Mutational analysis of a minibinder against a DUF4359 domain-containing protein

The target is a DUF4359 domain-containing protein from Geobacteraceae, possibly a single domain of it, with the sequence: MKRYRTPLILLAALALLAVTNPSFDRHKEKIAKQAREESGIISAAVGALRNELGFLRYRNYLICSVTVAKVGQPHLVSIGALGMVMVVSAD

The starting design is an 83-residue minibinder with the sequence: SEEELAEEFLSYKEQIRKLKKAMKKELGMSEEEFGDLSEKLFEQVLEENPEYDPNDPEDFHKAVKILYKKLRKFYKKELKKAQ

Predicted complex (target, then binder):
């Protein structure tokens, strides 16, 4: 009984990580919020328009996720895991 | 003013959203396909207007005006083919 507890705990942890992986909508919400708070109203409006144009791309890695900007210089915009999104670029 | 420019960007966002919806409904274009088209046409706008800095809000506004016209032209052309 005890010998199989470690594999079961690992499976449960992986399932929890996958279930808590933030969606693209969550990434977009956080990016827009941070742009408004840190960079001002024009930057927030520009970001919203870039998002609607599809310049942001979502990558789902099952236990985590990222968004990248592909127009202009490609770069990482946000990282998501554990129900949380961290914005690394205000673009 | 700053508020007026932000409002113009949000107006374009809404217009783009409606056009994207129409392209999906009438042409069967996915969100990913729309993004690829927008990216391609935006790069075309910058090639045609090398003085535009896409990181400058005024230049971005000018580029988006042209991009929107290109997207509408594409939609009308493809709609004729589908009818």

The site centers on a helical stretch of the target that presents nonpolar Ile41, Ile42, Ala45, Val46, Ala48, Leu49 and Leu53, together with charged Arg50 and Glu52. It continues into loops carrying Gly54, Phe55, Lys70, Val71 and Gly72, and a strand carrying Arg57. The binder's first helix runs along the helical stretch from Ile41 to Leu53, its second meets Leu53, Phe55, Arg57 and Val71, and its third touches Ile42, Val46, Leu49, Arg50 and Leu53.

All structures and binding outcomes here are computer predictions, not measurements. Every mutation is in the binder, and each mutant is built on and compared with the reference, meaning the best design up to that point.

Mutant 1 changes Glu39 to Ile in the second helix and is expected to be a stronger binder than the starting design. Glu39 forms a salt bridge with target Arg57 and lies against target Val71. Isoleucine gives up the salt bridge, keeps the Val71 contact and adds one with target Phe55. Elsewhere, a backbone hydrogen bond from binder Pro54 to target Arg50 disappears. A branched hydrocarbon between two nonpolar residues plausibly gains more than an exposed ion pair provides, particularly as binder Asp36 also pairs with Arg57. This mutant becomes the reference.

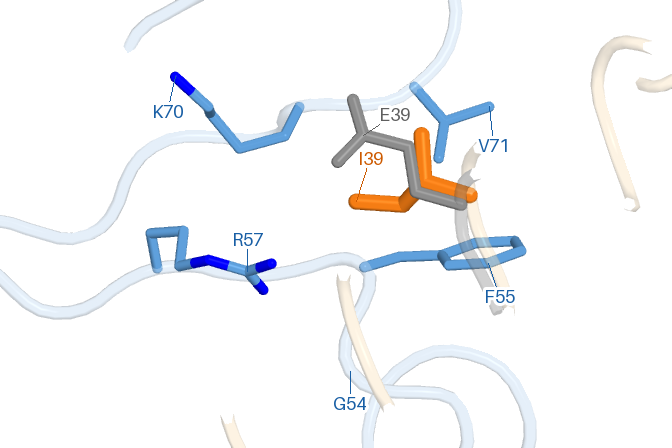
Glu39 to Ile beside target Phe55, Arg57 and Val71, with the old side chain in gray, the new one in orange and target residues in blue. Only one of the repeated predictions is pictured each time, with dashes for its possible hydrogen bonds; the text goes by what most predictions agree on, which may be fewer bonds.

Mutant 2 combines Lys13 to Ala with Ile39 back to Glu, and the modelled interface deteriorates. In the first helix, Lys13 lies across target Ala48, Leu49 and Glu52, whereas alanine reaches only Leu49. The restored Glu39 touches target Val71 and now forms a salt bridge with target Lys70, but loses Phe55. Added contacts from binder Glu3 to target Ile41 and binder Phe9 to target Leu49 do not make up the difference. Both mutations remove packing, so either could contribute, and neither is retained.

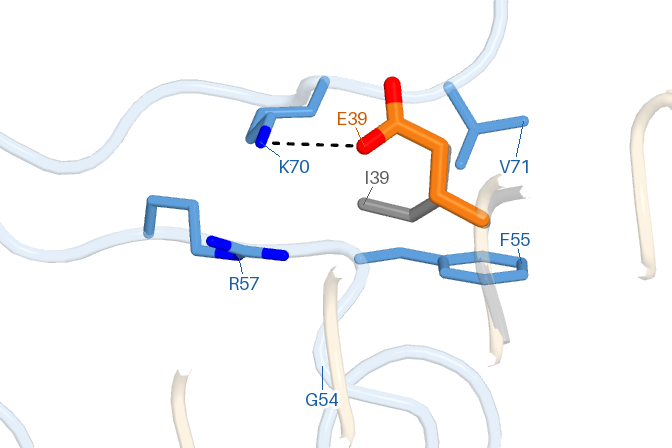
Ile39 to Glu, with target Phe55, Arg57, Lys70 and Val71.

Mutant 3, Ser38 to Asp in the second helix, is disfavored by the calculation. Ser38 rests on target Leu53 and hydrogen-bonds to its backbone. Aspartate stays in contact but loses the bond. A likely reason is that a serine hydroxyl can donate a hydrogen to a backbone carbonyl, while a charged carboxylate cannot. Binder Ile16 also loses contact with target Glu52, although the bond from binder Pro54 to target Arg50 returns and binder Phe9 touches target Leu49. Serine stays.

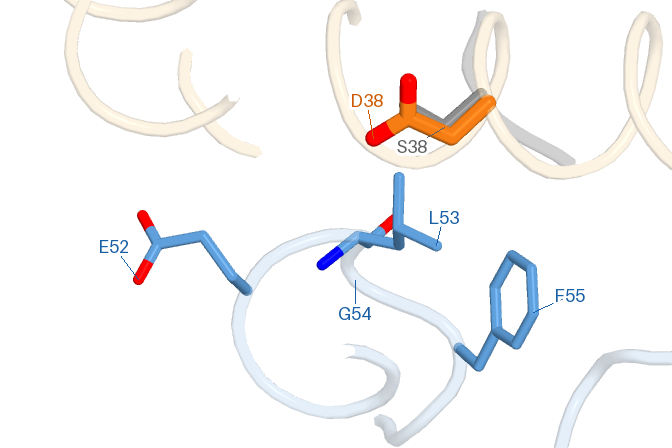
Ser38 to Asp, with target Glu52, Leu53, Gly54 and Phe55.

Mutant 4 pairs Leu5 to Glu with Phe42 to Tyr, and the modelled interface improves. Each new side chain keeps its predecessor's partners: Glu5 in the first helix touches target Ile42, and Tyr42 in the second lies against target Phe55 and Val71. The differences appear nearby, where binder Phe9 gains target Ile42 and binder Phe60 gains target Leu49. This suggests slightly closer seating on the target helix, but the contacts do not show which mutation is responsible. Both enter the reference, alongside Ile39.

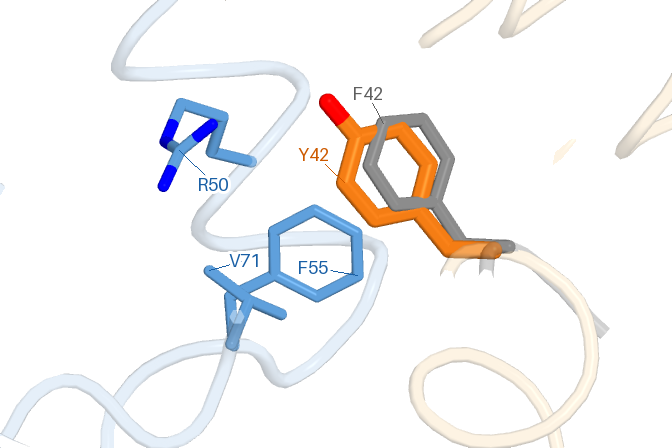
Phe42 to Tyr, with target Arg50, Phe55 and Val71.

In mutant 5, Arg17 to Leu in the first helix is predicted to be harmless, though without benefit. Arginine touches target Glu52 without forming a salt bridge, and leucine makes the same contact. Binder Lys13 gains a salt bridge to Glu52, and binder Lys20 packs against it. With two lysines close to this carboxylate, the arginine's charge may be redundant. The reference keeps Arg17.

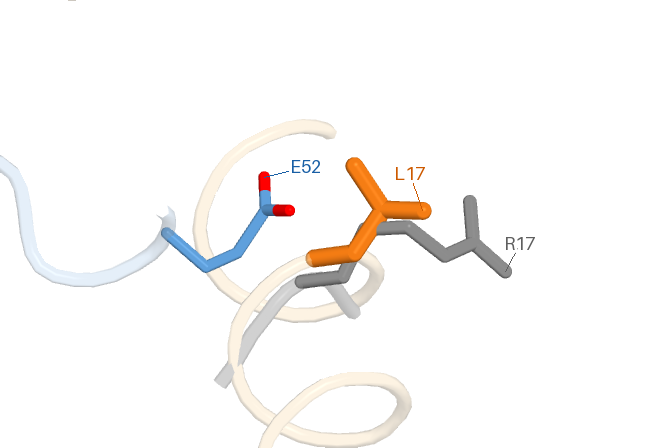
Arg17 to Leu, next to target Glu52.

Mutant 6 repeats Arg17 to Leu and adds Val64 to Ala, leaving predicted binding about the same. Leu17 again touches target Glu52. In the third helix, Val64 contacts target Leu49, which the shorter alanine hardly reaches. Since Leu17 alone is neutral, the valine contact appears dispensable, perhaps because binder Tyr12, Lys13 and Phe60 also cover Leu49. The reference is unchanged.

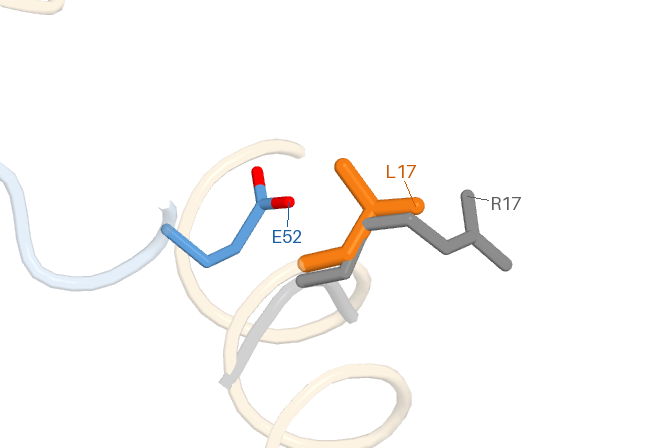
Arg17 to Leu in the double mutant, with target Glu52.

Mutant 7 reverses a charge with Arg17 to Glu, and the calculation is indifferent to it. Glutamate still touches target Glu52, now bringing two negative charges close together. Repulsion might be anticipated, but solvent and the neighboring binder lysines could soften it. Positive, nonpolar and negative side chains thus all fare similarly at position 17, and arginine remains.

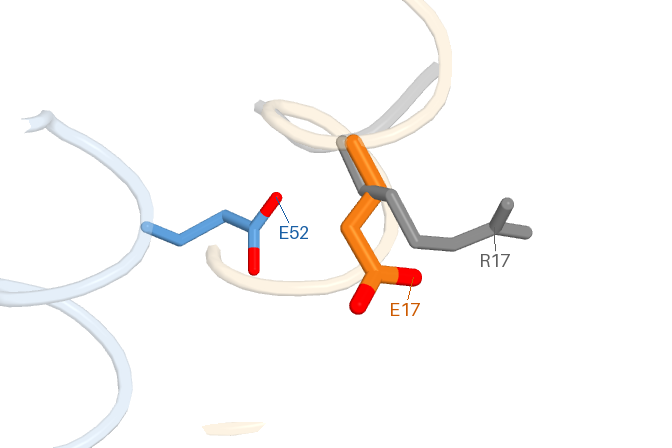
Arg17 to Glu, next to target Glu52.

Mutant 8 introduces Leu10 to Phe and Lys13 to Tyr, and is expected to be a weaker binder. Phe10 sits on target Ala45, as leucine does. Tyr13 keeps the lysine's contacts with target Ala48, Leu49 and Glu52 and adds a hydrogen bond to Glu52, while binder Phe9 loses target Ile42. Two rigid rings on successive turns of the first helix may fit less readily than the flexible originals, and a positive charge near Glu52 is also lost. The two effects cannot be separated, and the pair is discarded.

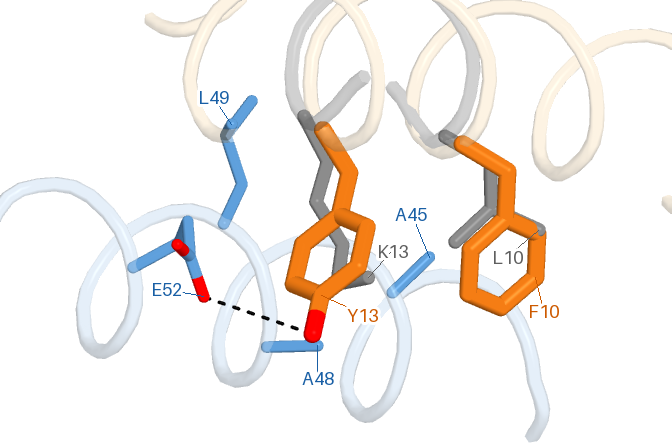
Lys13 to Tyr and Leu10 to Phe, with target Ala45, Ala48, Leu49 and Glu52.

Mutant 9, Lys20 to Glu in the first helix, makes no appreciable difference to the modelled interface. Lys20 forms a salt bridge with target Glu52 and a hydrogen bond to its backbone. Glutamate loses both and places a like charge nearby, so the contacts do not account for the neutral result. Together with position 17, it suggests that charge pairing around Glu52 counts for little in these predictions. Lys20 is kept.

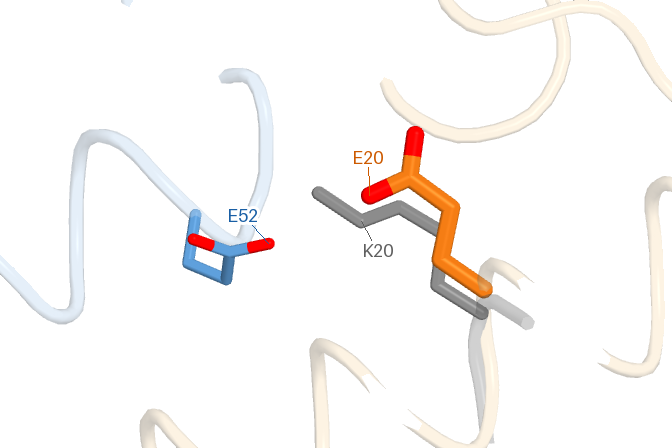
Lys20 to Glu, next to target Glu52.

Mutant 10 replaces Glu3 with Tyr and is expected to bind about as well as the reference. Near the start of the first helix, Glu3 only grazes target Ile41, whereas the tyrosine ring packs against it. The added contact is peripheral, and binder Glu2 and Ala6 already touch Ile41, which may explain why it brings no gain. It is not adopted.

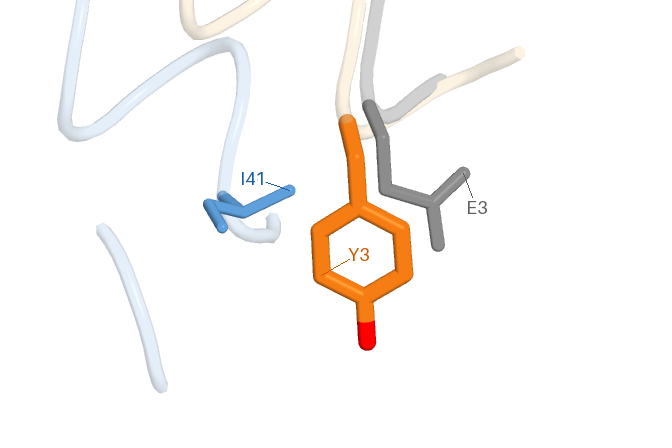
Glu3 to Tyr, next to target Ile41.

For mutant 11, Ala6 to Ile, the prediction is again neutral. Ala6 touches target Ile41, and the larger isoleucine reaches target Ile42 as well. However, binder Phe9 exchanges Ile42 for target Leu49, and binder Leu10 loses target Ala45. The extra bulk seems to redistribute packing along the first helix without adding to it overall. Alanine stays.

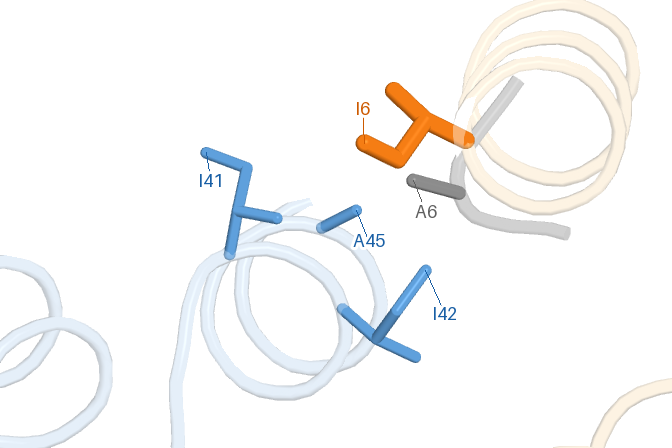
Ala6 to Ile, with target Ile41, Ile42 and Ala45.

Mutant 12 carries Tyr12 to Trp, Glu43 to Tyr and Val64 to Ala, a combination that is favored by the calculation. Trp12 keeps the tyrosine's contact with target Leu49, using a larger ring system. In the second helix, Glu43 scarcely reaches the target loop from Lys70 to Gly72, whereas Tyr43 hydrogen-bonds to the backbone of Gly72. Ala64 largely withdraws from Leu49. Binder Lys20 also gains packing on target Glu52, and binder Ile39 loses a contact with target Lys70. Because Ala64 appears neutral in mutant 6, the new loop bond and the larger ring are the likelier sources of the gain, although neither is tested alone. All three mutations join the reference.

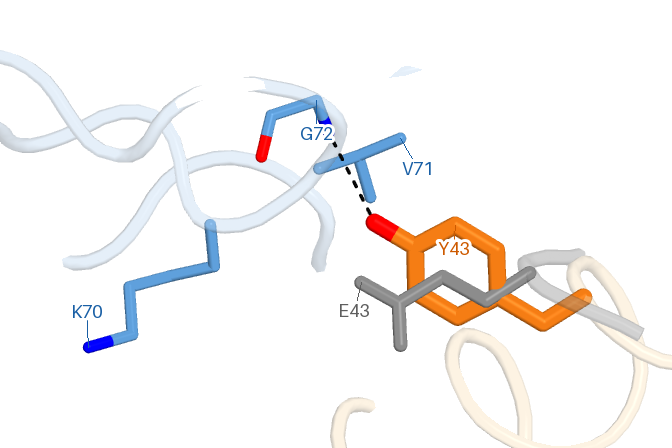
Glu43 to Tyr, with target Lys70, Val71 and Gly72.

Mutant 13 applies Ser38 to Asp to this reference, and the modelled interface deteriorates sharply. As before, aspartate touches target Leu53 but loses the hydrogen bond to its backbone. This time binder Phe34 also leaves Leu53, and binder Lys20 loses its packing and salt bridge with target Glu52. A new contact from binder Phe60 to Leu53 and the return of the bond from binder Pro54 to target Arg50 do not compensate. The spread of these changes suggests that serine helps position the binder around the end of the target helix. The mutation is rejected.

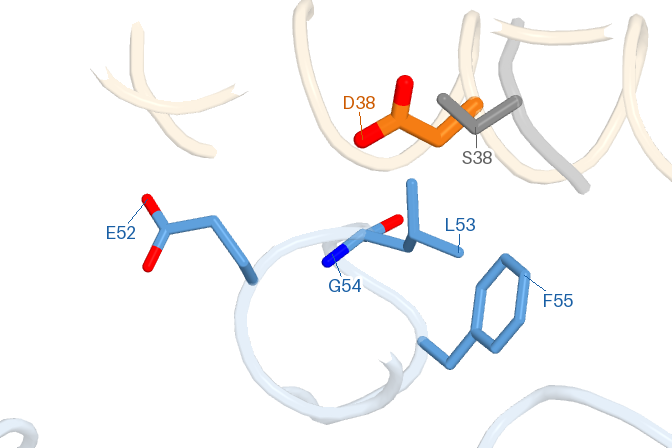
Ser38 to Asp, shown against target Glu52, Leu53, Gly54 and Phe55.

Mutant 14, Ser38 to Glu, is predicted to be very harmful. Glutamate touches target Leu53 and exchanges the serine's hydrogen bond for one to the backbone of target Gly54. Binder Phe60 gains Leu53, but binder Phe34 loses it, binder Lys20 stops packing on target Glu52, and binder Pro57 leaves target Ile42. A bond to the adjacent residue is evidently no substitute. Both acids are larger than serine and bring a charge against Leu53, so size, charge and the missing bond may all matter. Ser38 remains.

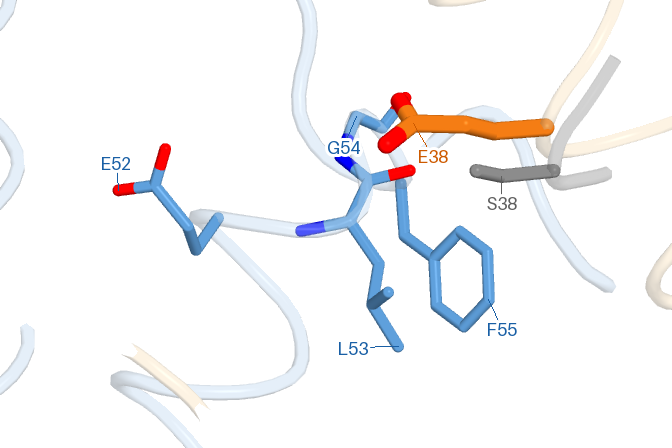
Ser38 to Glu, with target Glu52, Leu53, Gly54 and Phe55.

Mutant 15 changes Pro57 to Trp in the third helix, with little effect on predicted binding. Despite its size, tryptophan has the same single partner as proline, target Ile42. Binder Phe9 gains target Leu49 and binder Phe60 gains target Phe55, while binder Lys20 loses packing on target Glu52. The position appears to have room for a large ring but no particular use for one, and the reference retains proline.

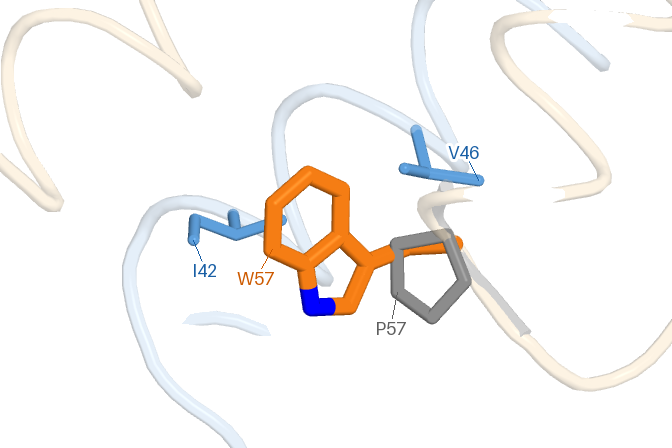
Pro57 to Trp, with target Ile42 and Val46.

In mutant 16, Glu3 to Arg is neither favored nor disfavored by the calculation. Arginine, like glutamate, only brushes target Ile41, and the one addition is a contact from binder Ala6 to target Ile42. Neither charge has a partner on the target here, consistent with a tolerant position at the edge of the site. Glu3 is kept.

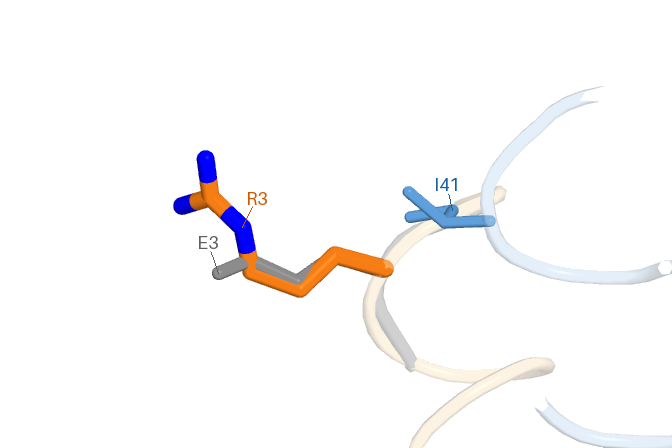
Glu3 to Arg, next to target Ile41.

Mutant 17 combines Phe9 to Tyr with Lys13 to Tyr, and the pair is predicted to be harmful. Tyr9 preserves the contacts with target Ala45 and Val46, and Tyr13 those with target Ala48, Leu49 and Glu52, this time without a hydrogen bond. Binder Leu10 loses Ala45. The added hydroxyl at position 9 may be poorly accommodated on a nonpolar surface. Alternatively, the cost may lie at position 13, since all three mutants that replace Lys13 fare worse, though each carries a second mutation. Neither tyrosine is retained.

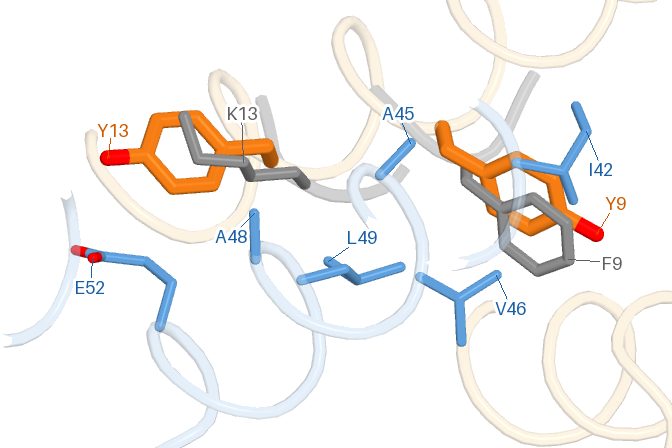
Phe9 to Tyr and Lys13 to Tyr, with target Ala45, Val46, Ala48, Leu49 and Glu52.

Mutant 18, with Glu2 to Val and Phe60 to Tyr, is expected to be a weaker binder. Val2 keeps the contacts with target Ile41 and Ile42, and Tyr60 keeps those with target Val46, Leu49 and Arg50. The only loss is the packing of binder Lys20 on target Glu52, so the contacts offer little explanation. Burying an unpaired hydroxyl at position 60 is one possible cost, but an effect of Val2 cannot be excluded. The reference stands.

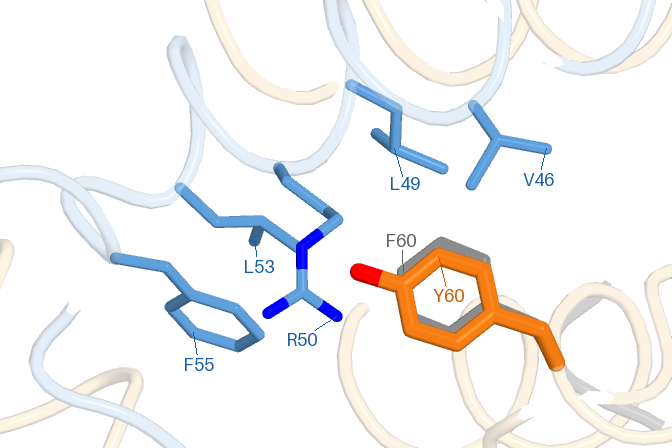
Phe60 to Tyr, with target Val46, Leu49, Arg50, Leu53 and Phe55.

The best design overall is mutant 12, which carries Leu5 to Glu, Tyr12 to Trp, Glu39 to Ile, Phe42 to Tyr, Glu43 to Tyr and Val64 to Ala. It is expected to be a much stronger binder than the starting design, and its interface is predicted with confidence. Its sequence is: SEEEEAEEFLSWKEQIRKLKKAMKKELGMSEEEFGDLSIKLYYQVLEENPEYDPNDPEDFHKAAKILYKKLRKFYKKELKKAQ

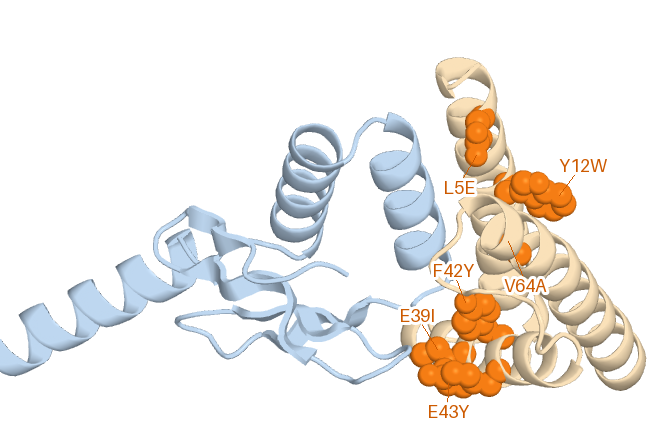
The whole final complex, with the target in pale blue, the binder in pale orange and the side chains that differ from the start as orange spheres.

For this target, the predictions favor nonpolar packing supported by hydrogen bonds to the target backbone. The clearest preferences lie in the binder's second helix: a small, neutral serine at 38 that bonds to target Leu53, and a hydrophobic isoleucine at 39 against target Phe55 and Val71, even at the price of a salt bridge. Tyr42 on the same patch, Tyr43 bonding to target Gly72 and Trp12 on target Leu49 belong to favored combinations, as do Glu5 and Ala64, though none is shown to help alone. Along the target helix, the favored designs keep phenylalanine at binder positions 9 and 60, leucine at 10 and the long, flexible Lys13.

The predictions argue most strongly against an acidic residue at binder position 38. On the weaker evidence of double mutants, they also disfavor shortening Lys13 or making it aromatic, and adding hydroxyls to Phe9 or Phe60. Binder positions 3, 6, 17, 20 and 57 tolerate the substitutions tried, so extra bulk near target Ile41 and Ile42, or attention to charge around target Glu52, offers little predicted return.